# Nanobody mutations against a DUF1127 protein

The target is a DUF1127 domain-containing protein from Paracoccaceae.

Target sequence: MAYISSHRTNGNVADLLAKVVATVKDALHRRTVYTRTLRELQSLNDRELNDLGMSRASLRHIAHEAAYGL

Starting nanobody, numbered sequentially along the chain: QVQLQESGGGLVQAGGSLRLSCAASGNLSGMLNMGWYRQAPGKEREFVASIQRSGSSKYADSVKGRFTISRDNAKNTVYLQMNSLKPEDTAVYYCAVDKIDLYLPNGLKRYWGQGTQVTVSS

Predicted structure:
Amino acid sequence: MAYISSHRTNGNVADLLAKVVATVKDALHRRTVYTRTLRELQSLNDRELNDLGMSRASLRHIAHEAAYGL
Amino acid sequence: QVQLQESGGGLVQAGGSLRLSCAASGNLSGMLNMGWYRQAPGKEREFVASIQRSGSSKYADSVKGRFTISRDNAKNTVYLQMNSLKPEDTAVYYCAVDKIDLYLPNGLKRYWGQGTQVTVSS
Repeated sequence: MAYISSHRTNGNVADLLAKVVATVKDALHRRTVYTRTLRELQSLNDRELNDLGMSRASLRHIAHEAAYGL
Repeated sequence: QVQLQESGGGLVQAGGSLRLSCAASGNLSGMLNMGWYRQAPGKEREFVASIQRSGSSKYADSVKGRFTISRDNAKNTVYLQMNSLKPEDTAVYYCAVDKIDLYLPNGLKRYWGQGTQVTVSS
């Protein structure tokens, strides 16, 4: 009796569904990284940002890098 | 949780050059940027330069045009090339890494190296 493990990519439909779920989960995670990073940085006053070597104008870029890479 | 290893400090004549290195290791997830700070005797620690993962950089006005920050992403290492050194650049230079833990209210953390002495003689 043969079995098919859910860890293998044997079924076209099951494999496609797993890829879609993984893609959606990754996209939601990266959006969470972006919004939370940006929120934390925007909560800092200008003195705190200068101490970090950051400018307020660059915070979206920094959060985007954290979430999505370059 | 993050370890920073600095190197490259020393004694140099005014007008000379030095290159500082800082290698980061440990848990680097959530890292936002790397930077250099310096503290001269009896003064507050001050910002020198920072660099984002993209390579985008920022400098203190006092070092613009003389210092260049760069990074090697494969080695998790940041460099500070210091040219046209002046006696007022004499300080202990510190590497820093800023990282964020997304699940804590105060999740922004800064980690410091031990510092490396730079002495510029006239």

All structures and binding effects here come from computation, not from measurement.

## 1. Gln52Phe + Leu102Phe + Arg110Phe

What do three phenylalanines do across the binder's CDR2 and CDR3 loops?

Prediction: Affinity is lower, and the variant has no reliable pose. In the baseline, Gln52 packs on target Ile62, Leu102 lies against target Val33 and Arg36, and Arg110 hydrogen-bonds to the backbone of target Asp51. Phenylalanine cannot make that bond and may fit the other sites poorly, but the three effects cannot be separated.

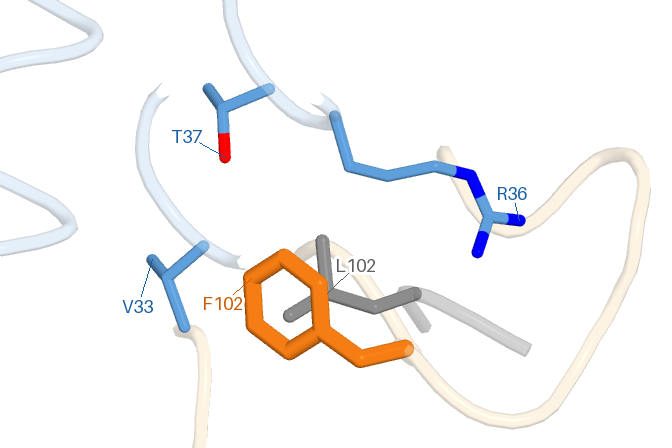
Leu102Phe near target Val33, Arg36 and Thr37, with the old side chain gray, the new one orange and target residues blue. Here and below, any dashes link polar atoms that lie close in one sampled model; the text counts only contacts that most of the models share.

## 2. Leu32Gly

Can this CDR1 position do without a side chain?

Prediction: The modelled interaction gets weaker, with no dependable placement. Leu32 rests on target Thr37, Leu41, Met54 and Ile62, a largely hydrophobic patch. Glycine probably leaves that patch uncovered and may also loosen the loop.

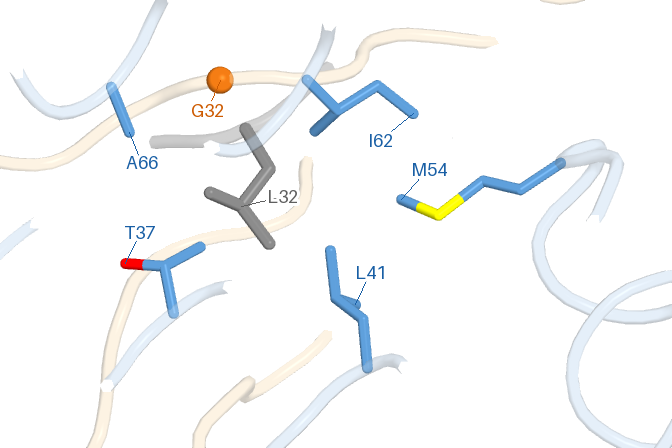
Leu32Gly, overlaid on the baseline pose, with target Thr37, Leu41, Met54 and Ile62.

## 3. Arg53Leu

What happens when a CDR2 charge gives way to a hydrophobic group?

Prediction: Affinity is higher, and this becomes the baseline. Arg53 hydrogen-bonds to the backbone of target Glu65, whereas leucine only grazes that residue. Elsewhere, binder Tyr37 gains packing on target Asp51, and binder Arg110 forms a salt bridge with it. The benefit may therefore come from a subtle reseating of the binder.

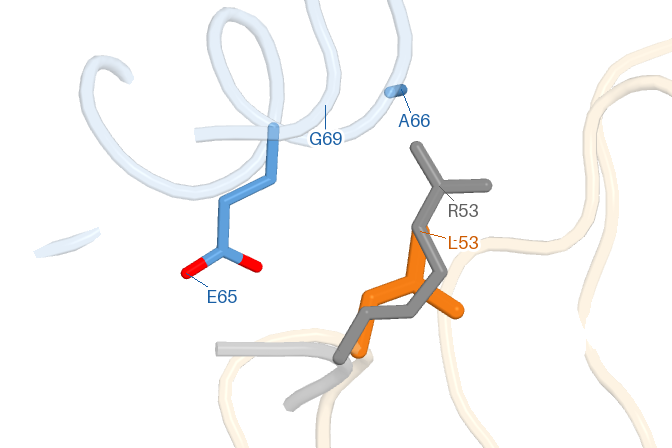
Arg53Leu beside target Glu65, Ala66 and Gly69.

## 4. Leu104Ile

Does it matter where this CDR3 side chain branches?

Prediction: Affinity is about the same, so Leu104 stays. Its backbone hydrogen bond to target Arg36 disappears with isoleucine, as does the packing of binder Leu108 on target Leu44. Neither contact seems essential.

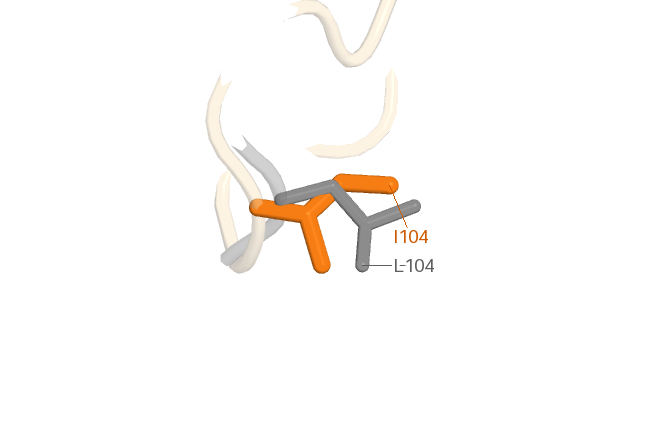
Leu104Ile, with no target residue near enough to draw.

## 5. Ser50Tyr + Gln52Asp + Ser54Trp

How does CDR2 take two rings and an acid?

Prediction: The loss is large, and the pose becomes uncertain. In the baseline, Ser50 skims target Leu52 and Gly53, Gln52 touches target Ile62, and Ser54 hydrogen-bonds to target Glu65. The rings may crowd the loop, while aspartate brings negative charge toward a hydrophobic residue and a glutamate. Any of these could be responsible.

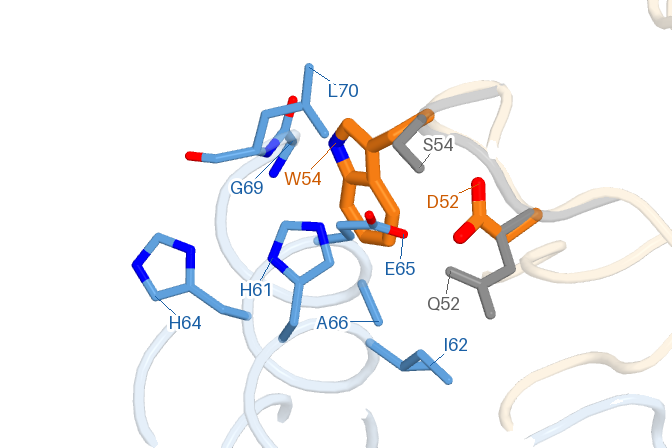
Ser54Trp and Gln52Asp, overlaid on the baseline pose, near target His61, Ile62 and Glu65.

## 6. Ile100Tyr

How does an aromatic residue fare at this CDR3 position?

Prediction: It is far inferior by the score, with no trustworthy complex. Ile100 packs against Glu40 on a target helix. The longer tyrosine may be hard to accommodate in this design, though the contacts do not establish why.

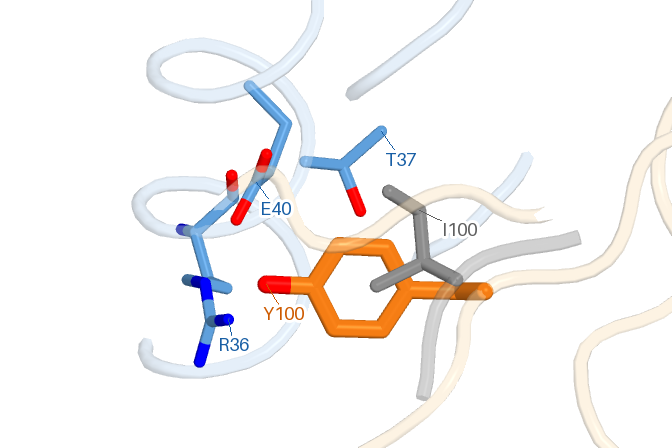
Ile100Tyr, overlaid on the baseline pose, near target Arg36, Thr37 and Glu40.

## 7. Ser50Ala + Leu102Ala

What comes of placing one alanine in CDR2 and another in CDR3?

Prediction: The modelled interaction gets stronger, and both carry forward. Ala50, like serine, hardly meets target Leu52 and Gly53. Ala102 keeps target Val33 but gives up leucine's packing and backbone bond with target Arg36.

Meanwhile, binder Tyr103 gains packing and a hydrogen bond with target His29, and binder Lys58 settles on target Met54. These may outweigh the losses, which also include binder Leu32 on target Leu41 and binder Leu108 on target Leu44. Neither alanine can be credited alone.

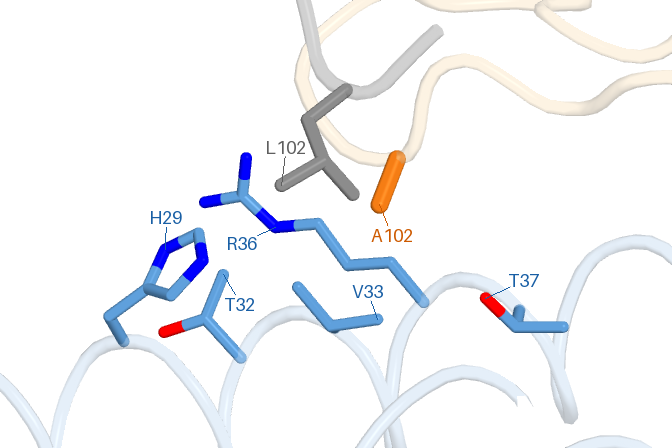
Leu102Ala beside target His29, Val33 and Arg36.

## 8. Ser54Arg + Leu104Arg

What does added positive charge in CDR2 and CDR3 do?

Prediction: Affinity is essentially unchanged, and the baseline stands. Where Ser54 hydrogen-bonds to target Glu65, Arg54 makes a salt bridge and a backbone bond, and packs on both that glutamate and target Leu70. Arg104, like leucine, only brushes target Glu40. The cost of desolvating and ordering arginine may cancel the extra contacts.

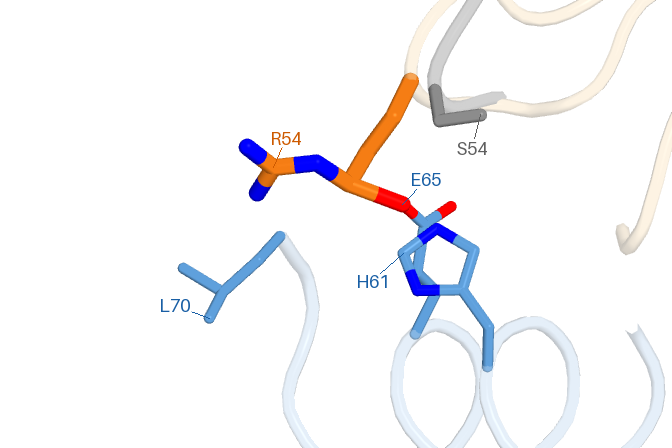
Ser54Arg with target His61, Glu65 and Leu70.

## 9. Gln52Tyr + Ser54His + Ala102Asp

What about two rings in CDR2 with an acid in CDR3?

Prediction: Affinity is much lower, and no convincing pose emerges. The baseline has Gln52 on target Ile62, Ser54 bonded to target Glu65, and Ala102 on target Val33. Aspartate is a poor partner for valine, and the rings may distort CDR2, but the cause is unresolved.

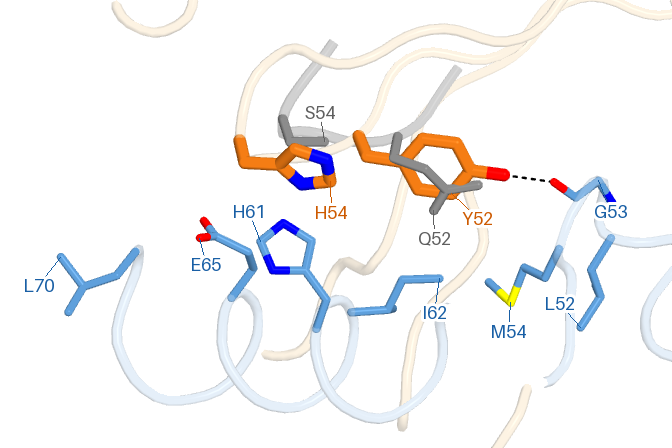
Gln52Tyr and Ser54His near target His61, Ile62 and Glu65.

## 10. Ile100Gln + Leu108Gln

Can polar amides stand in for two hydrophobic CDR3 residues?

Prediction: The modelled interaction gets far weaker, leaving the binder's placement unclear. Ile100 packs on target Thr37 and Glu40, and Leu108 both packs on that glutamate and bonds to it through its backbone. Even polar target residues offer carbon surfaces, which glutamine probably covers less well.

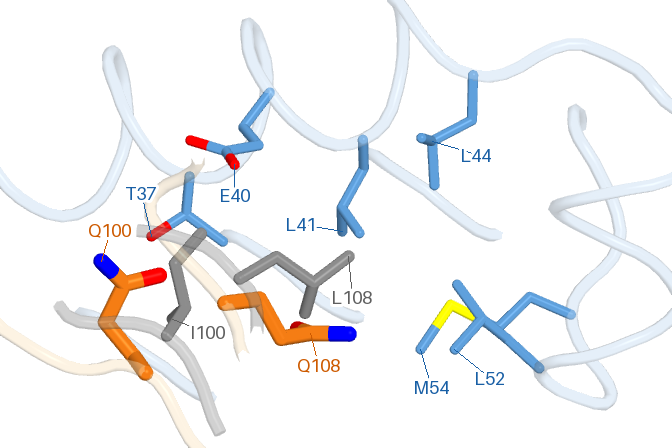
Leu108Gln and Ile100Gln, overlaid on the baseline pose, near target Thr37, Glu40 and Leu41.

## 11. Ile100Tyr

How does this mutation behave now that the baseline carries Ala50 and Ala102?

Prediction: It is level by the score and is not adopted. Tyrosine keeps isoleucine's contacts with target Thr37 and Glu40, adding packing on target Arg36 and a hydrogen bond to its backbone. Binder Ala102 also engages that arginine, but binder Gly107 and Leu108 lose their backbone bonds to target Glu40. The contrast with trial 6 suggests that the surrounding sequence matters.

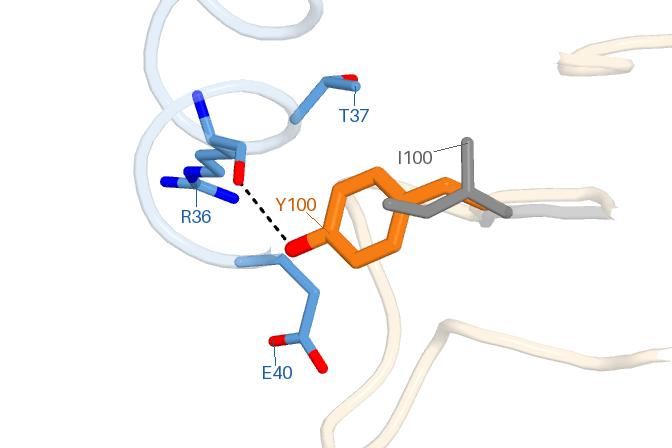
Ile100Tyr against target Arg36, Thr37 and Glu40.

## 12. Ala50Leu + Tyr103Arg

What follows from enlarging a CDR2 residue and charging a CDR3 one?

Prediction: A large loss results, with no credible pose. Ala50 lies just beside target Leu52 and Gly53, where leucine may not fit. Tyr103 packs on target His29 and Thr32 and hydrogen-bonds to the histidine. Arginine may replace it poorly, especially so near the positive charge of target Arg36. Either mutation could dominate.

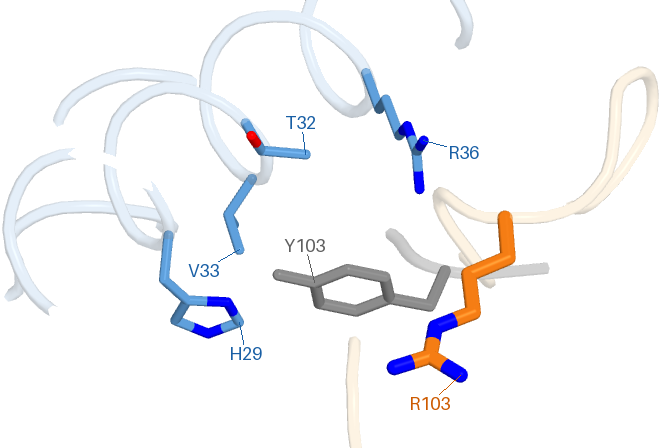
Tyr103Arg near target His29, Thr32 and Arg36.

## 13. Ala50Ser + Asp98Val + Leu108Ile

What happens when serine returns to CDR2 and two beta-branched residues enter CDR3?

Prediction: The trio is superior by the score and becomes the baseline. Where alanine scarcely touches, Ser50 packs on target Gly53 and hydrogen-bonds to its backbone. Val98 meets target Leu52 as aspartate does, but without a charge against that hydrophobic side chain. Ile108 retains leucine's contacts with target Glu40 and also reaches target Leu41.

Binder Asn106 adds a backbone bond to target Glu40, while binder Tyr37 stops packing on target Asp51. Each mutation is plausibly helpful, but their shares are unknown.

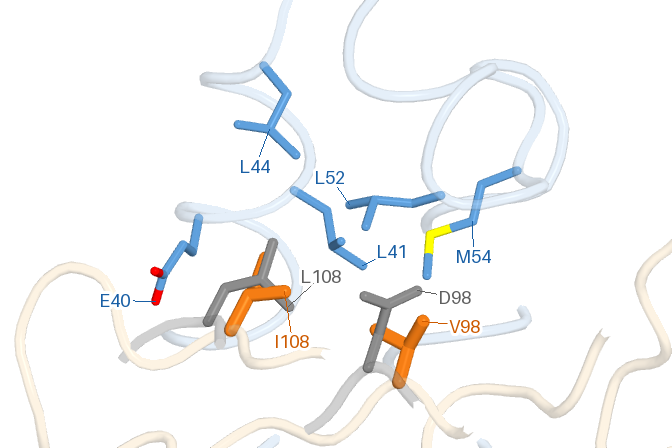
Leu108Ile and Asp98Val with target Glu40, Leu41 and Leu52.

## 14. Leu32Trp + Tyr103Arg + Ile108Trp

How do two tryptophans and an arginine fare in CDR1 and CDR3?

Prediction: Affinity is far lower, and the complex cannot be placed with confidence. In the baseline, Leu32 sits on target Met54 and Ile62, Ile108 on target Glu40 and Leu41, and Tyr103 on target His29 and Thr32. Tryptophan may overfill the first two sites. However, Tyr103Arg also appears in trial 12's loss, so bulk may not be the whole explanation.

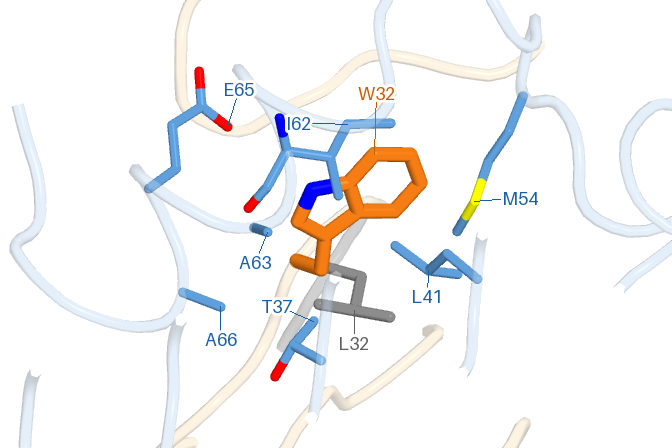
Leu32Trp, overlaid on the baseline pose, among target Thr37, Leu41, Met54 and Ile62.

## 15. Gly30Asn + Gln52Ile + Ala102Leu

What does one mutation in each CDR loop add up to?

Prediction: There is a gain, and all three are kept. Asn30 packs on target Val33, where glycine has no stable contact. Ile52 offers target Ile62 a more hydrophobic partner than glutamine and also touches target Glu65. Leu102 extends alanine's contact with target Val33 to Thr32 and Arg36, regaining the backbone bond to the latter.

Binder Leu32 picks up target Thr37 and Leu41, and binder Leu53 bonds through its backbone to target Glu65. Binder Ile100 leaves target Glu40, and binder Tyr103 leaves target His29. Broader packing probably explains the net result. Since trial 7 gains with the reverse mutation at 102, leucine itself cannot be assumed to help.

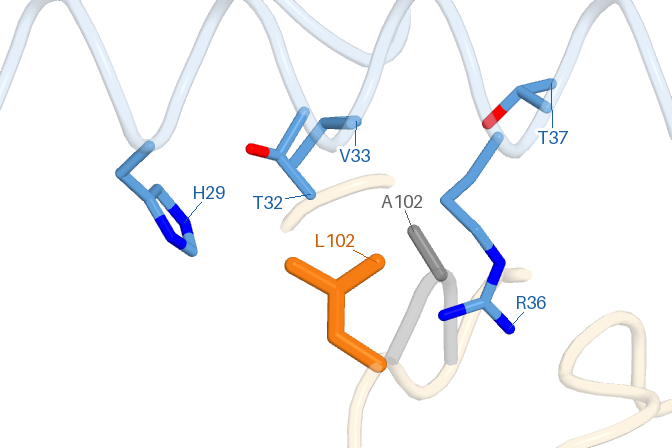
Ala102Leu against target Thr32, Val33 and Arg36.

## 16. Ile100Tyr

What does tyrosine do with Leu102 back beside it?

Prediction: Affinity hardly moves, so isoleucine remains. Both residues pack on target Arg36 and Thr37. With tyrosine, binder Leu32 loses target Leu41, and binder Leu102 loses target Val33 and its backbone bond to target Arg36. The ring is tolerated here, so Leu102 alone cannot explain trial 6.

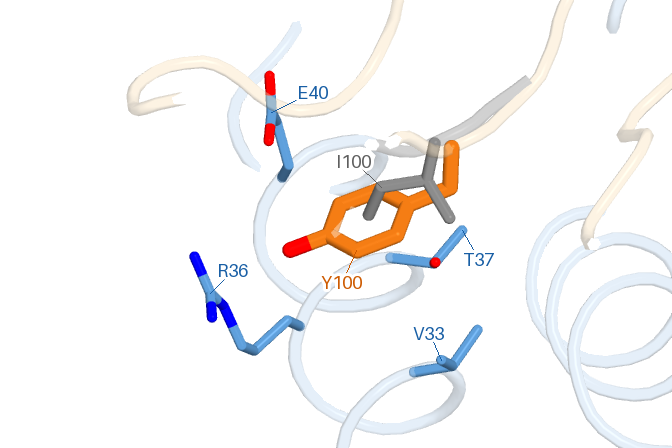
Ile100Tyr near target Val33, Arg36 and Thr37.

## 17. Ile100Tyr + Tyr103Gly + Lys109Tyr

Do two further CDR3 mutations alter the response to Tyr100?

Prediction: The modelled interaction is about as strong, and the baseline holds. Tyr100 adds target Val33 to isoleucine's contacts, while binder Leu102 shifts from target Val33 and Arg36 to His29. Positions 103 and 109 make no lasting target contact before or after, which probably explains their tolerance here.

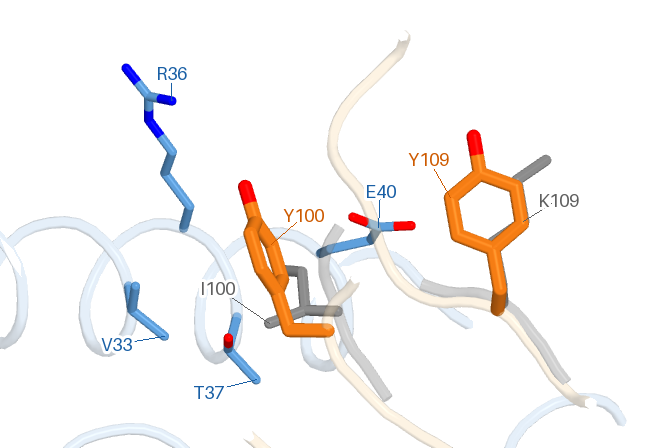
Ile100Tyr and Lys109Tyr, with target Val33, Arg36, Thr37 and Glu40.

## 18. Pro105Asn

Does CDR3 depend on its proline?

Prediction: There is no clear gain or loss, and proline stays. Both side chains make only glancing contact with target Arg36 and Glu40. The loop apparently manages without proline's rigidity.

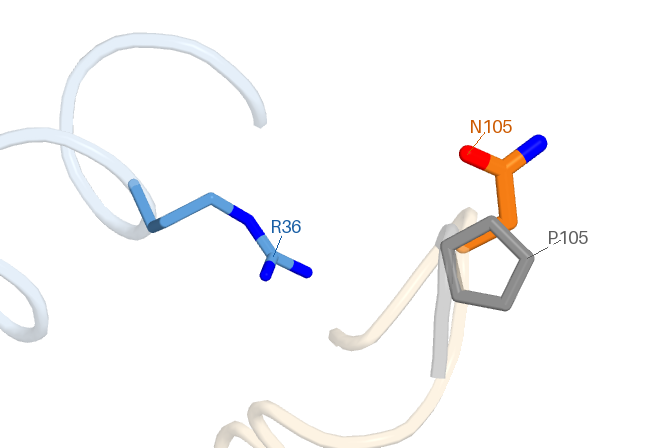
Pro105Asn beside target Arg36.

## 19. Leu32Phe + Val98Thr + Asp101Arg

What comes of a ring in CDR1, plus a hydroxyl and a charge reversal in CDR3?

Prediction: The variant is greatly inferior by the score, has no secure pose and is not kept. Leu32 nestles among target Thr37, Leu41, Met54, Ile62 and Ala66, a site phenylalanine may fit poorly. Val98 lightly touches target Leu52 and Met54, which are unlikely to favor threonine's hydroxyl. Asp101 grazes target Arg36, so an arginine there could be repelled. All three may contribute.

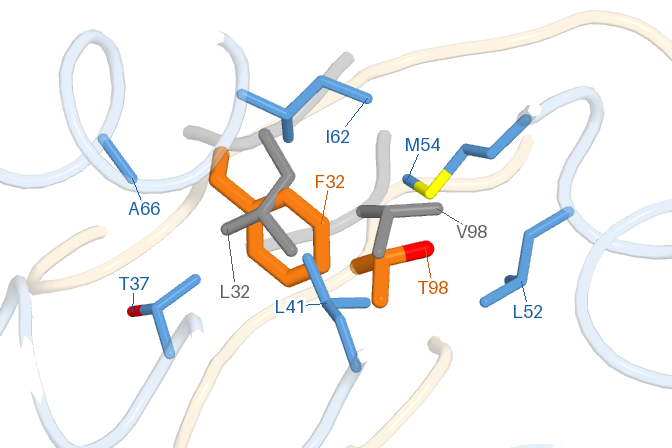
Leu32Phe and Val98Thr near target Leu41, Leu52, Met54 and Ile62.

## What this target wants from a binder

The best design comes from trial 15 and carries Gly30Asn + Gln52Ile + Arg53Leu + Asp98Val + Leu108Ile. Its predicted affinity is far higher than the starting nanobody's, and its interface is modelled with confidence.

Final sequence: QVQLQESGGGLVQAGGSLRLSCAASGNLSNMLNMGWYRQAPGKEREFVASIILSGSSKYADSVKGRFTISRDNAKNTVYLQMNSLKPEDTAVYYCAVVKIDLYLPNGIKRYWGQGTQVTVSS

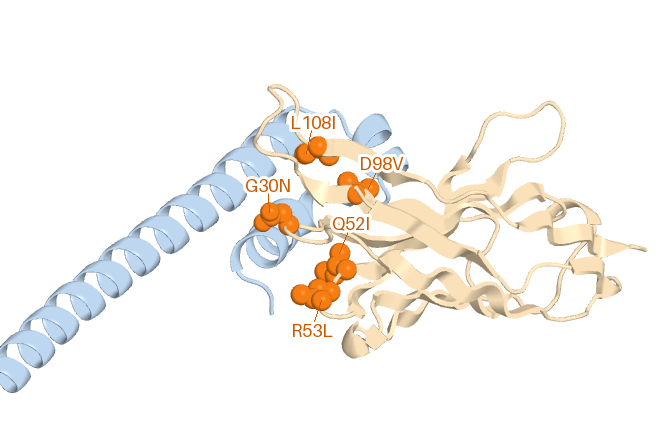
The final complex, with the target pale blue, the binder pale orange and side chains that differ from the start as orange spheres.

The predictions favor medium-sized aliphatic side chains against the target's helices. Binder Leu32 covers the patch around target Leu41, Met54 and Ile62, and binder Ile52 adds to the packing on Ile62. Binder Ile100, Leu102 and Ile108 follow the target helix from Thr32 to Leu41, with CDR3 backbone bonds to target Arg36 and Glu40. At binder position 53, leucine is preferred to arginine and ends up against target Gly69 and Leu70.

The modelled interface also keeps well-placed polar groups. Binder Asn33, Tyr37, Ser50 and Arg110 hydrogen-bond to the backbone of target residues 51 to 53, with Arg110 also forming a salt bridge to target Asp51. Binder Ser54 bonds to target His61 and Glu65, although arginine is tolerated in its place.

The predictions argue against removing the binder's Leu32 side chain. Less certainly, because these mutations come in groups, they disfavor rings at binder positions 32, 52 and 54, anything large at 50, and glutamines at 100 and 108. Tyrosine at 100 is at best neutral, and mutations at 104 and 105 bring no predicted benefit.